Side-chain edits to a nanobody against a Shewanella DUF1488 protein

The target was a DUF1488 domain-containing protein from Shewanella, with the sequence: MNQNLIFGDDVTALESAVRFSAQQQGQVIQCLISFSSLTKLSSLLVTVNNAVTVFEQIRFDIEELAEKAIKDELFEDDGSILL

The starting binder, a nanobody numbered sequentially along its chain, was: QVQLVESGGGLVQAGGSLRLSCAVSGRFFSLYNSGWFRQAPGKEREFVATISAIDDSTLYADSVKGRFTISRDTAKNMVFLQMNSLKIEDTALYYCAVGHHFSKAPLTSEERYEYWGQGTQVTVSS

Every structure and binding outcome described here was predicted by computation, not measured.

The first design carried Ser30Leu in CDR1 and Phe102Leu, Lys104Asn and Tyr115Trp in CDR3. In the starting binder, which served as the reference, Ser30 hydrogen-bonded to the backbone of target Lys40. Phe102 lay against target Lys68, Ala69, Leu74 and Leu83, Lys104 touched target Leu74 and formed a salt bridge with Glu76, and Tyr115 grazed target Lys68. The variant was predicted to be a far poorer binder than the reference. It could not be placed reliably on the target, and no single edit could be blamed.

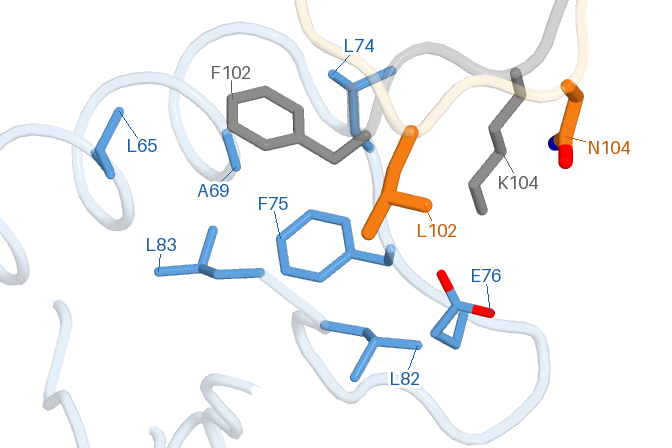
Phe102Leu and Lys104Asn on the earlier pose near target Leu74, Glu76 and Leu83, with old side chains gray, new ones orange and target residues blue. Only one of the repeated predictions is pictured each time, with dashes for its possible hydrogen bonds; the text goes by what most predictions agree on, which may be fewer bonds.

The second design combined Arg27Lys, Ala53Gly, Phe102Ser and Tyr115Leu, again replacing two CDR3 rings. Arg27, in CDR1, formed salt bridges with target Asp61 and Glu64, while the backbone of Ala53, in CDR2, hydrogen-bonded to target Lys40. The modelling suggested much weaker binding, and no dependable pose emerged. A small, polar serine could hardly cover the hydrophobic surface beneath Phe102, although the other edits may have contributed.

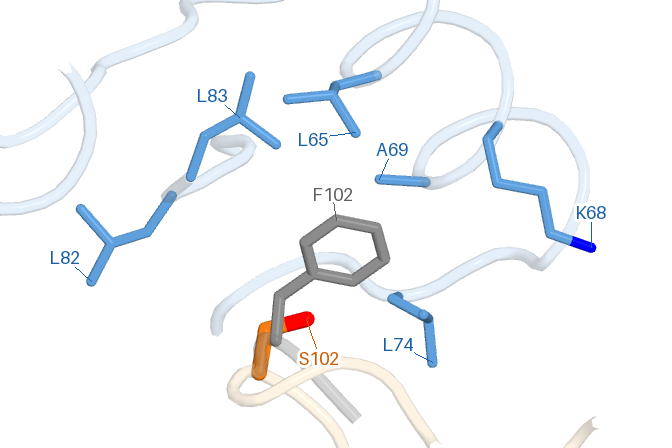
Phe102Ser on the earlier pose, beside target Lys68, Ala69, Leu74 and Leu83.

Ile54Asp altered a CDR2 residue whose backbone hydrogen-bonded to target Lys40. Predicted binding was essentially unchanged, and the edit was not kept. The hydrogen bond survived, as a main-chain contact can when the side chain changes. Binder Arg72, in the framework, no longer sat near the like-charged Lys40, to no evident benefit.

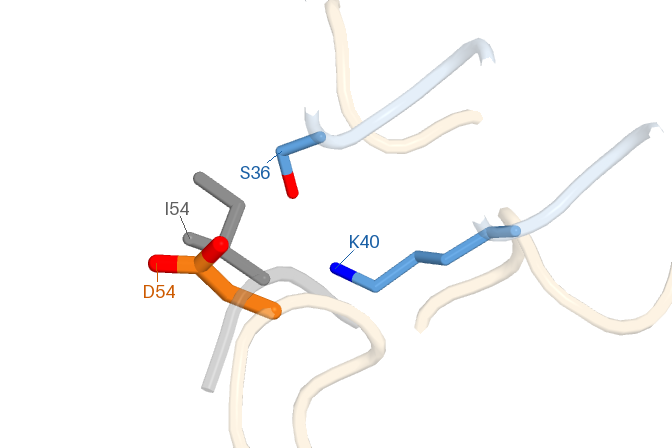
Ile54Asp with target Ser36 and Lys40.

Ser30Tyr put a large ring in place of the serine that rested against target Lys40 and bonded to its backbone. This variant was predicted to bind far worse, and its position on the target was uncertain. Tyrosine also has a hydroxyl, but carries it much farther from the main chain, so it probably could neither make the same bond nor fit the space.

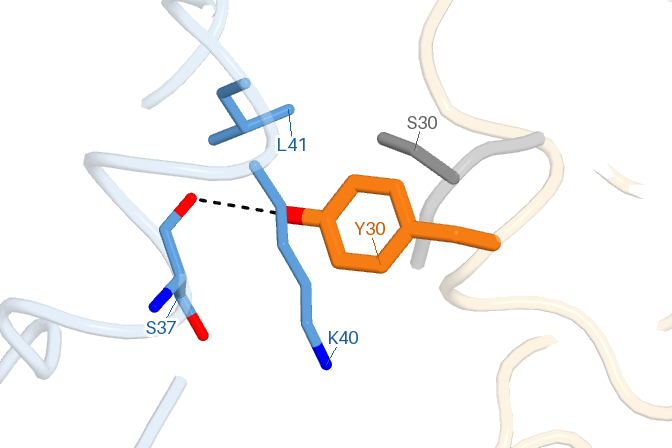
Ser30Tyr with target Ser37, Lys40 and Leu41.

Arg27Glu was next paired with Glu114Leu. Arg27 engaged the target's acidic Asp61 and Glu64, and Glu114, in CDR3, formed a salt bridge with target Lys68 while lying near Asp72. The computed outcome was a large loss of binding, with no trustworthy pose. One edit would set an acid against two acids and the other would remove a charge pair, so either could have been responsible.

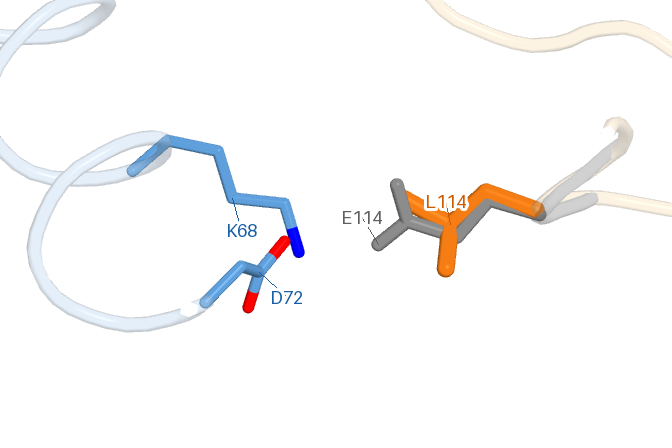
Glu114Leu on the earlier pose, beside target Lys68 and Asp72.

Phe28Arg and Ser30Asn both fell in CDR1. Phe28 nestled among target Leu41, Asp61, Glu64 and Leu65, close to the bond between binder Ser30 and target Lys40. With both edits in place, the binder was expected to hold the target far more loosely, and no convincing complex was found. Despite the nearby acids, arginine may have suited the two leucines poorly, though its effect could not be separated from that of asparagine.

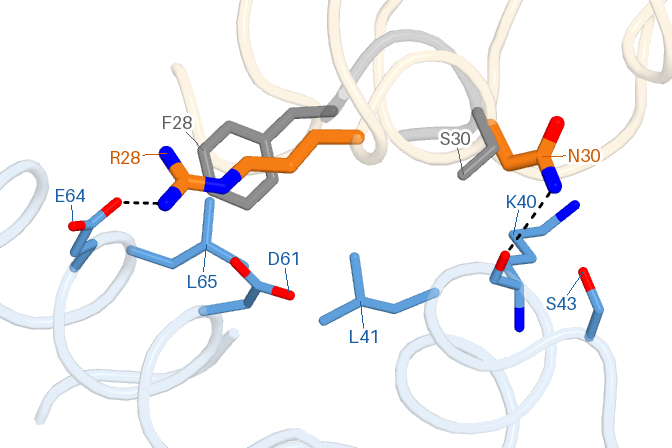
Phe28Arg and Ser30Asn with target Lys40, Leu41, Asp61, Glu64 and Leu65.

Another design joined Phe102Tyr to Tyr115Asn, changing the ring that covered target Ala69, Leu74 and Leu83 and the one that brushed Lys68. It was predicted to be a much poorer binder and lacked a reliable pose. An added hydroxyl may have been unwelcome in the hydrophobic patch, but Tyr115 might equally have been needed to support the loop.

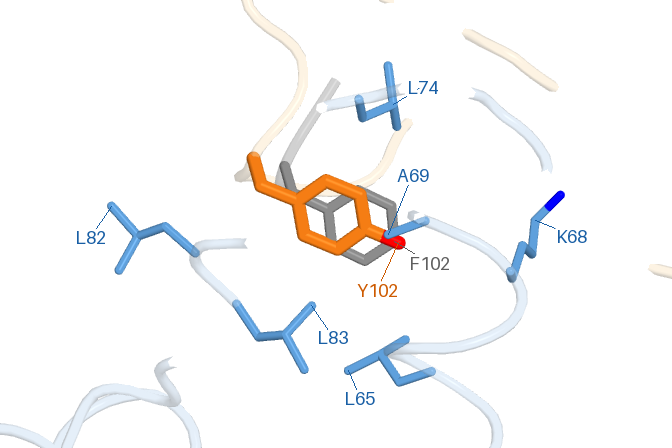
Phe102Tyr with target Lys68, Ala69, Leu74 and Leu83.

Phe28Val, Leu31Tyr, Ile54Thr and Phe102Ser spanned all three CDRs. Besides the two well-packed phenylalanines, they replaced Leu31, which touched target Ser37, Lys40 and Leu41, and Ile54, with its backbone bond to Lys40. The prediction pointed to far weaker binding and gave no settled placement. Shrinking both rings plausibly removed much of the hydrophobic contact, although the individual costs remained unknown.

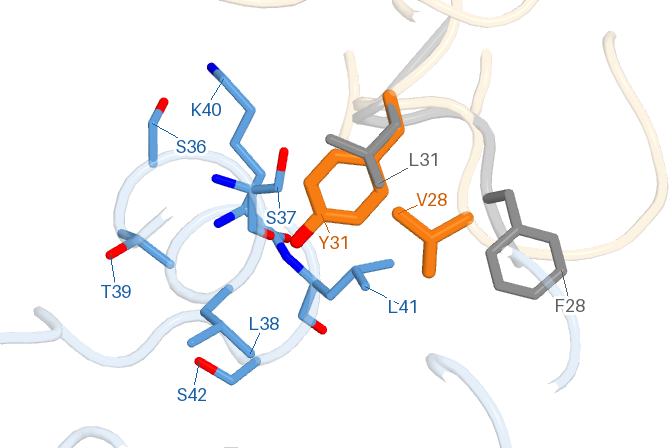
Leu31Tyr and Phe28Val on the earlier pose, near target Ser37, Lys40 and Leu41.

Phe102Trp alone enlarged the ring lying on target Lys68, Ala69, Leu74 and Leu83. Computed binding was reduced. Tryptophan reached target Leu65 and retained Leu83 but left the other three, and binder His101 lost its own contact with Leu83. The site therefore seemed to need a particular shape as well as a hydrophobic surface.

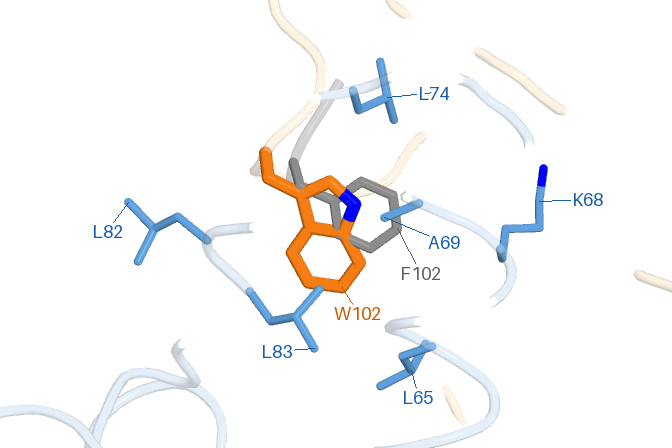
Phe102Trp with target Leu65, Ala69, Leu74 and Leu83.

Ile54Asp was then combined with Ser103Arg. Ile54 met target Lys40 through its backbone, whereas Ser103, in CDR3, had no consistent target contact. The variant was predicted to bind better and became the reference, with both edits carried forward. Asp54 kept the backbone bond, and Arg103 formed a salt bridge with target Asp72, though it also approached the positive Lys68. Because Ile54Asp alone had been neutral, the new bridge was the likelier source of the gain.

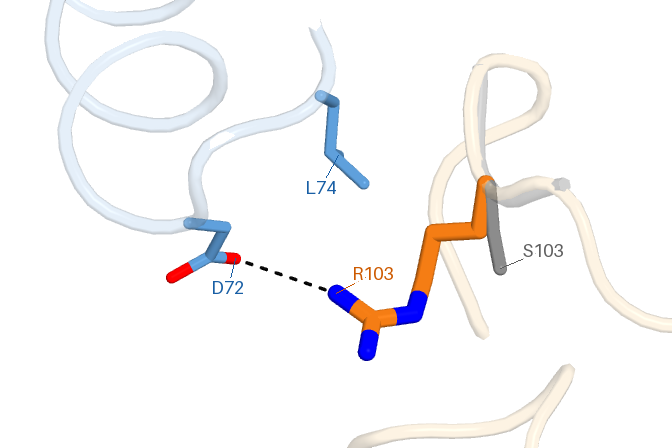
Ser103Arg with target Asp72 and Leu74.

Phe102Pro replaced a ring that, in this reference, touched target Leu65, Ala69, Leu74 and Leu83. The predicted result was a large loss of binding. The binder shifted, and Pro102 met only target Leu82. Binder His101 moved from Leu83 to Leu74, while His100 and Ser30 lost their packing against target Lys68 and Lys40, respectively. Proline is short and constrains the backbone, so it probably both vacated the patch and distorted the loop.

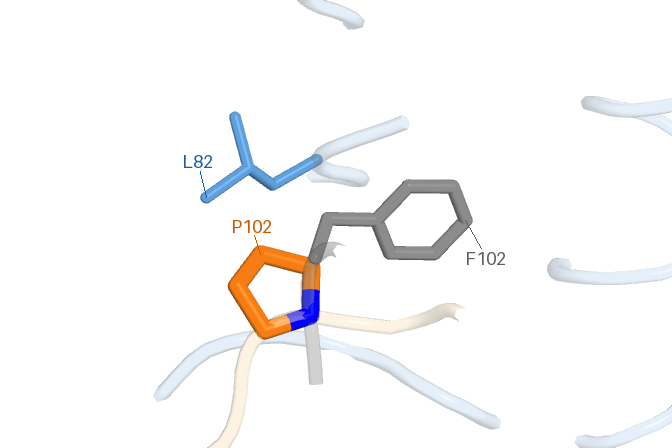
Phe102Pro near target Leu82, with the old binder laid onto the new pose.

Arg27Tyr and Phe28Tyr were made together. Here Arg27 formed a salt bridge with target Asp61, and Phe28 lay among Leu41, Asp61, Glu64 and Leu65. So edited, the binder was expected to bind much as before, and the reference stood. Tyr27 touched Asp61 and Leu41 and hydrogen-bonded to the Leu41 backbone. Tyr28 kept all four neighbours and added hydrogen bonds to Glu64 and the Asp61 backbone. These additions may have roughly offset the lost salt bridge.

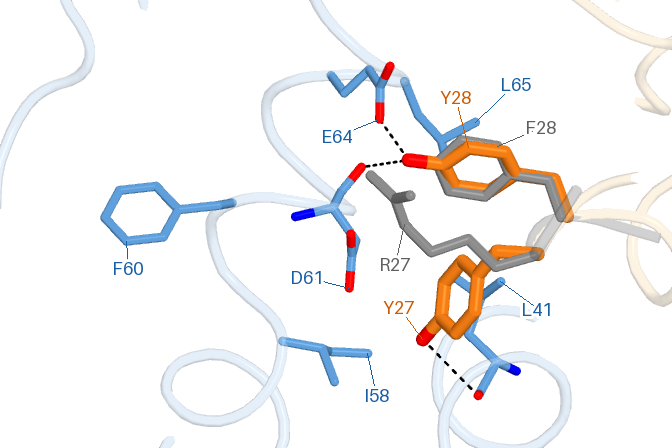
Arg27Tyr and Phe28Tyr with target Leu41, Asp61, Glu64 and Leu65.

Ser30Thr added a methyl group to the residue bonded to the backbone of target Lys40. The design was predicted to be on par with the reference and was not retained. Threonine preserved both the bond and the packing, presumably because, unlike tyrosine, it holds its hydroxyl at the same reach as serine.

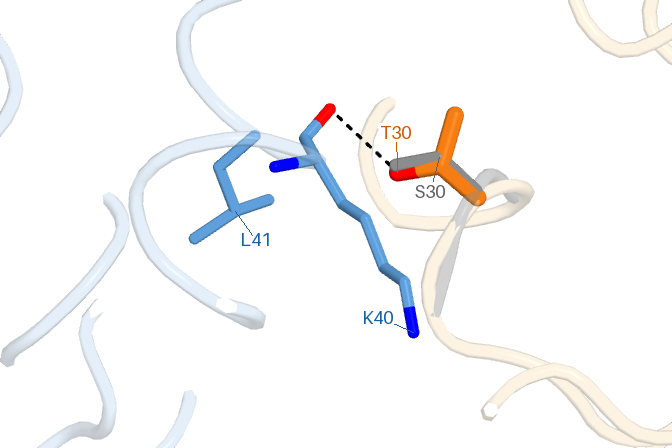
Ser30Thr with target Lys40 and Leu41.

His100Phe changed a CDR3 residue that leaned on target Lys68. On its own, this edit was modelled as tightening binding, and it entered the reference. Phe100 kept Lys68 and also reached target Leu65, although binder His101 lost contact with Leu83. A nonpolar ring probably suited the leucine and the hydrocarbon stem of the lysine better than histidine had.

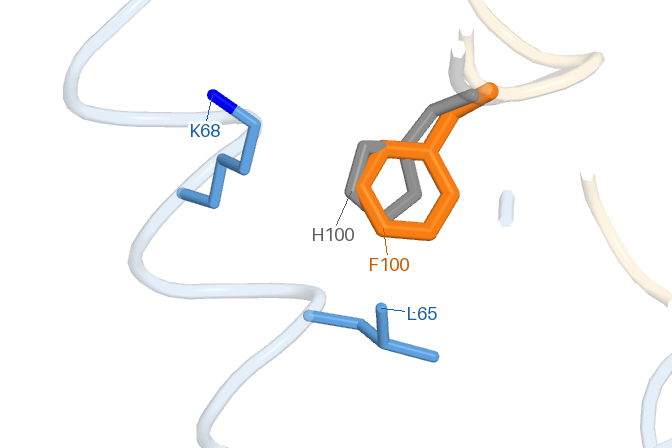
His100Phe with target Leu65 and Lys68.

Arg27Lys was tested singly, at the residue then bridging target Asp61 and Glu64. Binding appeared unchanged in the prediction, and the reference remained. Lysine made both salt bridges, suggesting that either long, positive side chain could serve this acidic pair.

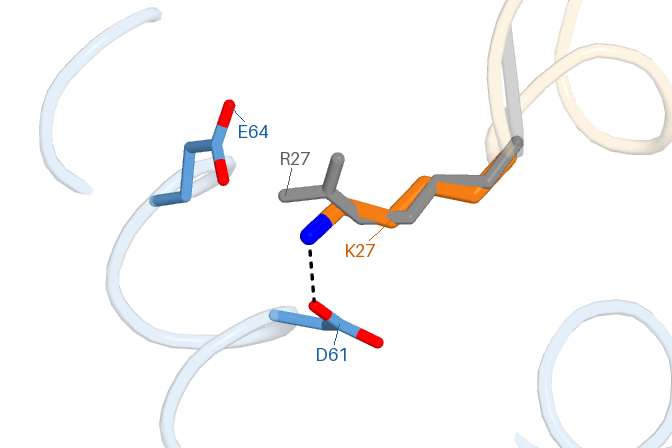
Arg27Lys with target Asp61 and Glu64.

Ala53Trp enlarged a CDR2 residue that by now only skimmed target Lys40. The variant was predicted to bind better and became the reference. Trp53 spread across target Ser36, Ser37 and Lys40. Binder Leu31 exchanged its contact with Lys40 for one with Leu65, and binder Arg72 came near Lys40 again. The broad ring probably helped by covering surface that alanine could not reach.

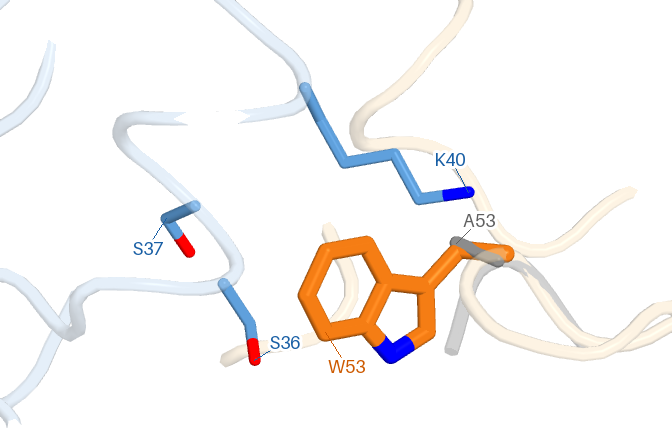
Ala53Trp with target Ser36, Ser37 and Lys40.

A further design combined Arg27Lys with Asn33Asp in CDR1, Ser52Arg in CDR2 and Arg112Gln in CDR3. Of the four original residues, only Arg27 steadily touched the target, at Asp61 and Glu64. The computed outcome was a gain in binding, and all four edits were carried forward. Lys27 kept both bridges, the other three still made no lasting contact, and binder Phe102 gained a contact with target Leu65. Since Arg27Lys alone had been neutral, the others may have acted indirectly, but the contacts did not clearly explain the gain.

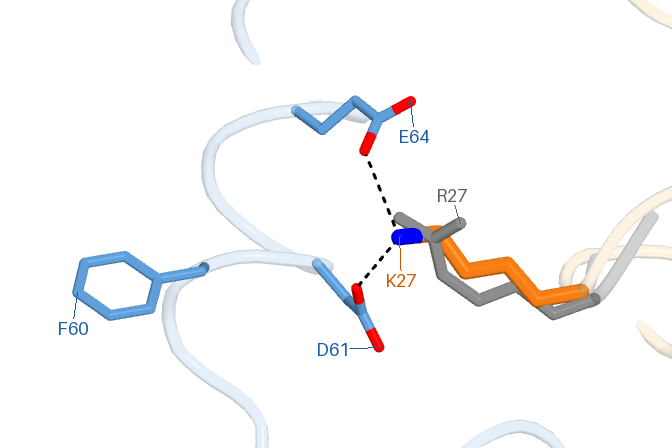
Arg27Lys with target Phe60, Asp61 and Glu64.

Phe28Leu and Asp54Tyr replaced the ring seated among target Leu41, Asp61, Glu64 and Leu65 and the residue whose backbone bonded to Lys40. With these edits, the binder was predicted to bind far more loosely, and neither was kept. The pose moved, Leu28 retained only Leu65, and binder Lys27 lost its bridge to Glu64, while Tyr54 kept the backbone bond. This pointed to the lost ring, although a contribution from Tyr54 could not be excluded.

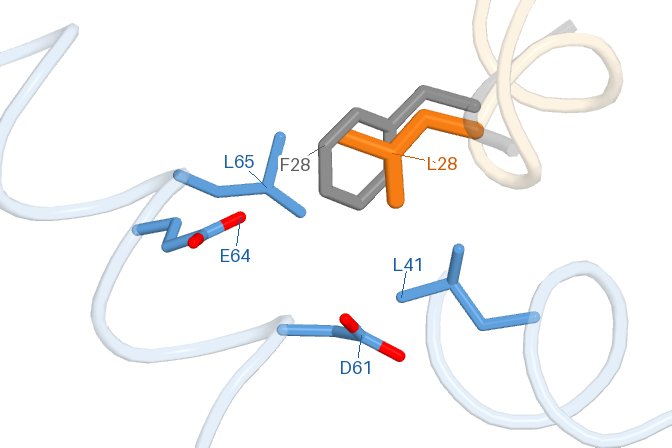
Phe28Leu with target Leu41, Asp61, Glu64 and Leu65.

The best design overall thus carried Arg27Lys, Asn33Asp, Ser52Arg, Ala53Trp, Ile54Asp, His100Phe, Ser103Arg and Arg112Gln. It was predicted to bind far better than the starting nanobody, through a confidently modelled interface, and its sequence was: QVQLVESGGGLVQAGGSLRLSCAVSGKFFSLYDSGWFRQAPGKEREFVATIRWDDDSTLYADSVKGRFTISRDTAKNMVFLQMNSLKIEDTALYYCAVGFHFRKAPLTSEEQYEYWGQGTQVTVSS

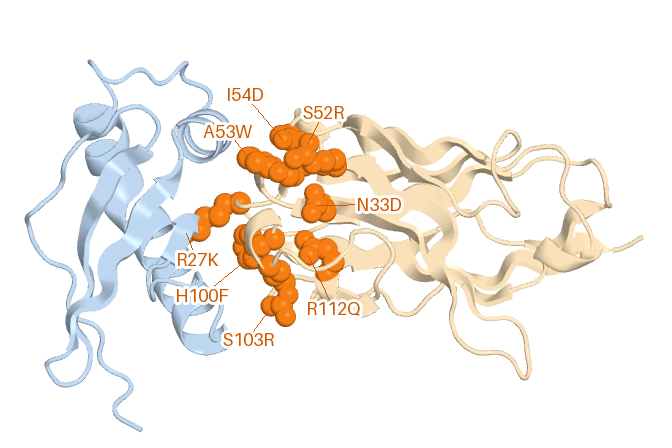
The whole final complex, with the target pale blue, the binder pale orange and side chains that differ from the start as orange spheres.

Taken together, the predictions favored aromatic rings against a largely helical face of the target. Binder position 102 was best served by phenylalanine, lying on target Leu65, Ala69, Leu74 and Leu83. Position 28 suited phenylalanine between target Leu41 and Leu65, with tyrosine tolerated alongside Tyr27. Phenylalanine at 100 and tryptophan at 53 extended the packing, over target Leu65 and Lys68 and over Ser36, Ser37 and Lys40, respectively.

Around these rings, the predictions favored serine or threonine at binder position 30, bonded to the backbone of target Lys40, and accepted isoleucine or aspartate at 54, where the main chain made the contact. They also favored complementary charges: lysine or arginine at 27 for target Asp61 and Glu64, and arginine at 103 for Asp72. Binder Lys104 and Glu114 paired with target Glu76 and Lys68, though neither they nor Leu31 were edited singly. The clearest things to avoid were tyrosine at 30 and tryptophan or proline at 102. Every other replacement of Phe102, non-aromatic residues at 28, an acid at 27 and substitutions of Tyr115 also accompanied large predicted losses, but only in combination with other edits.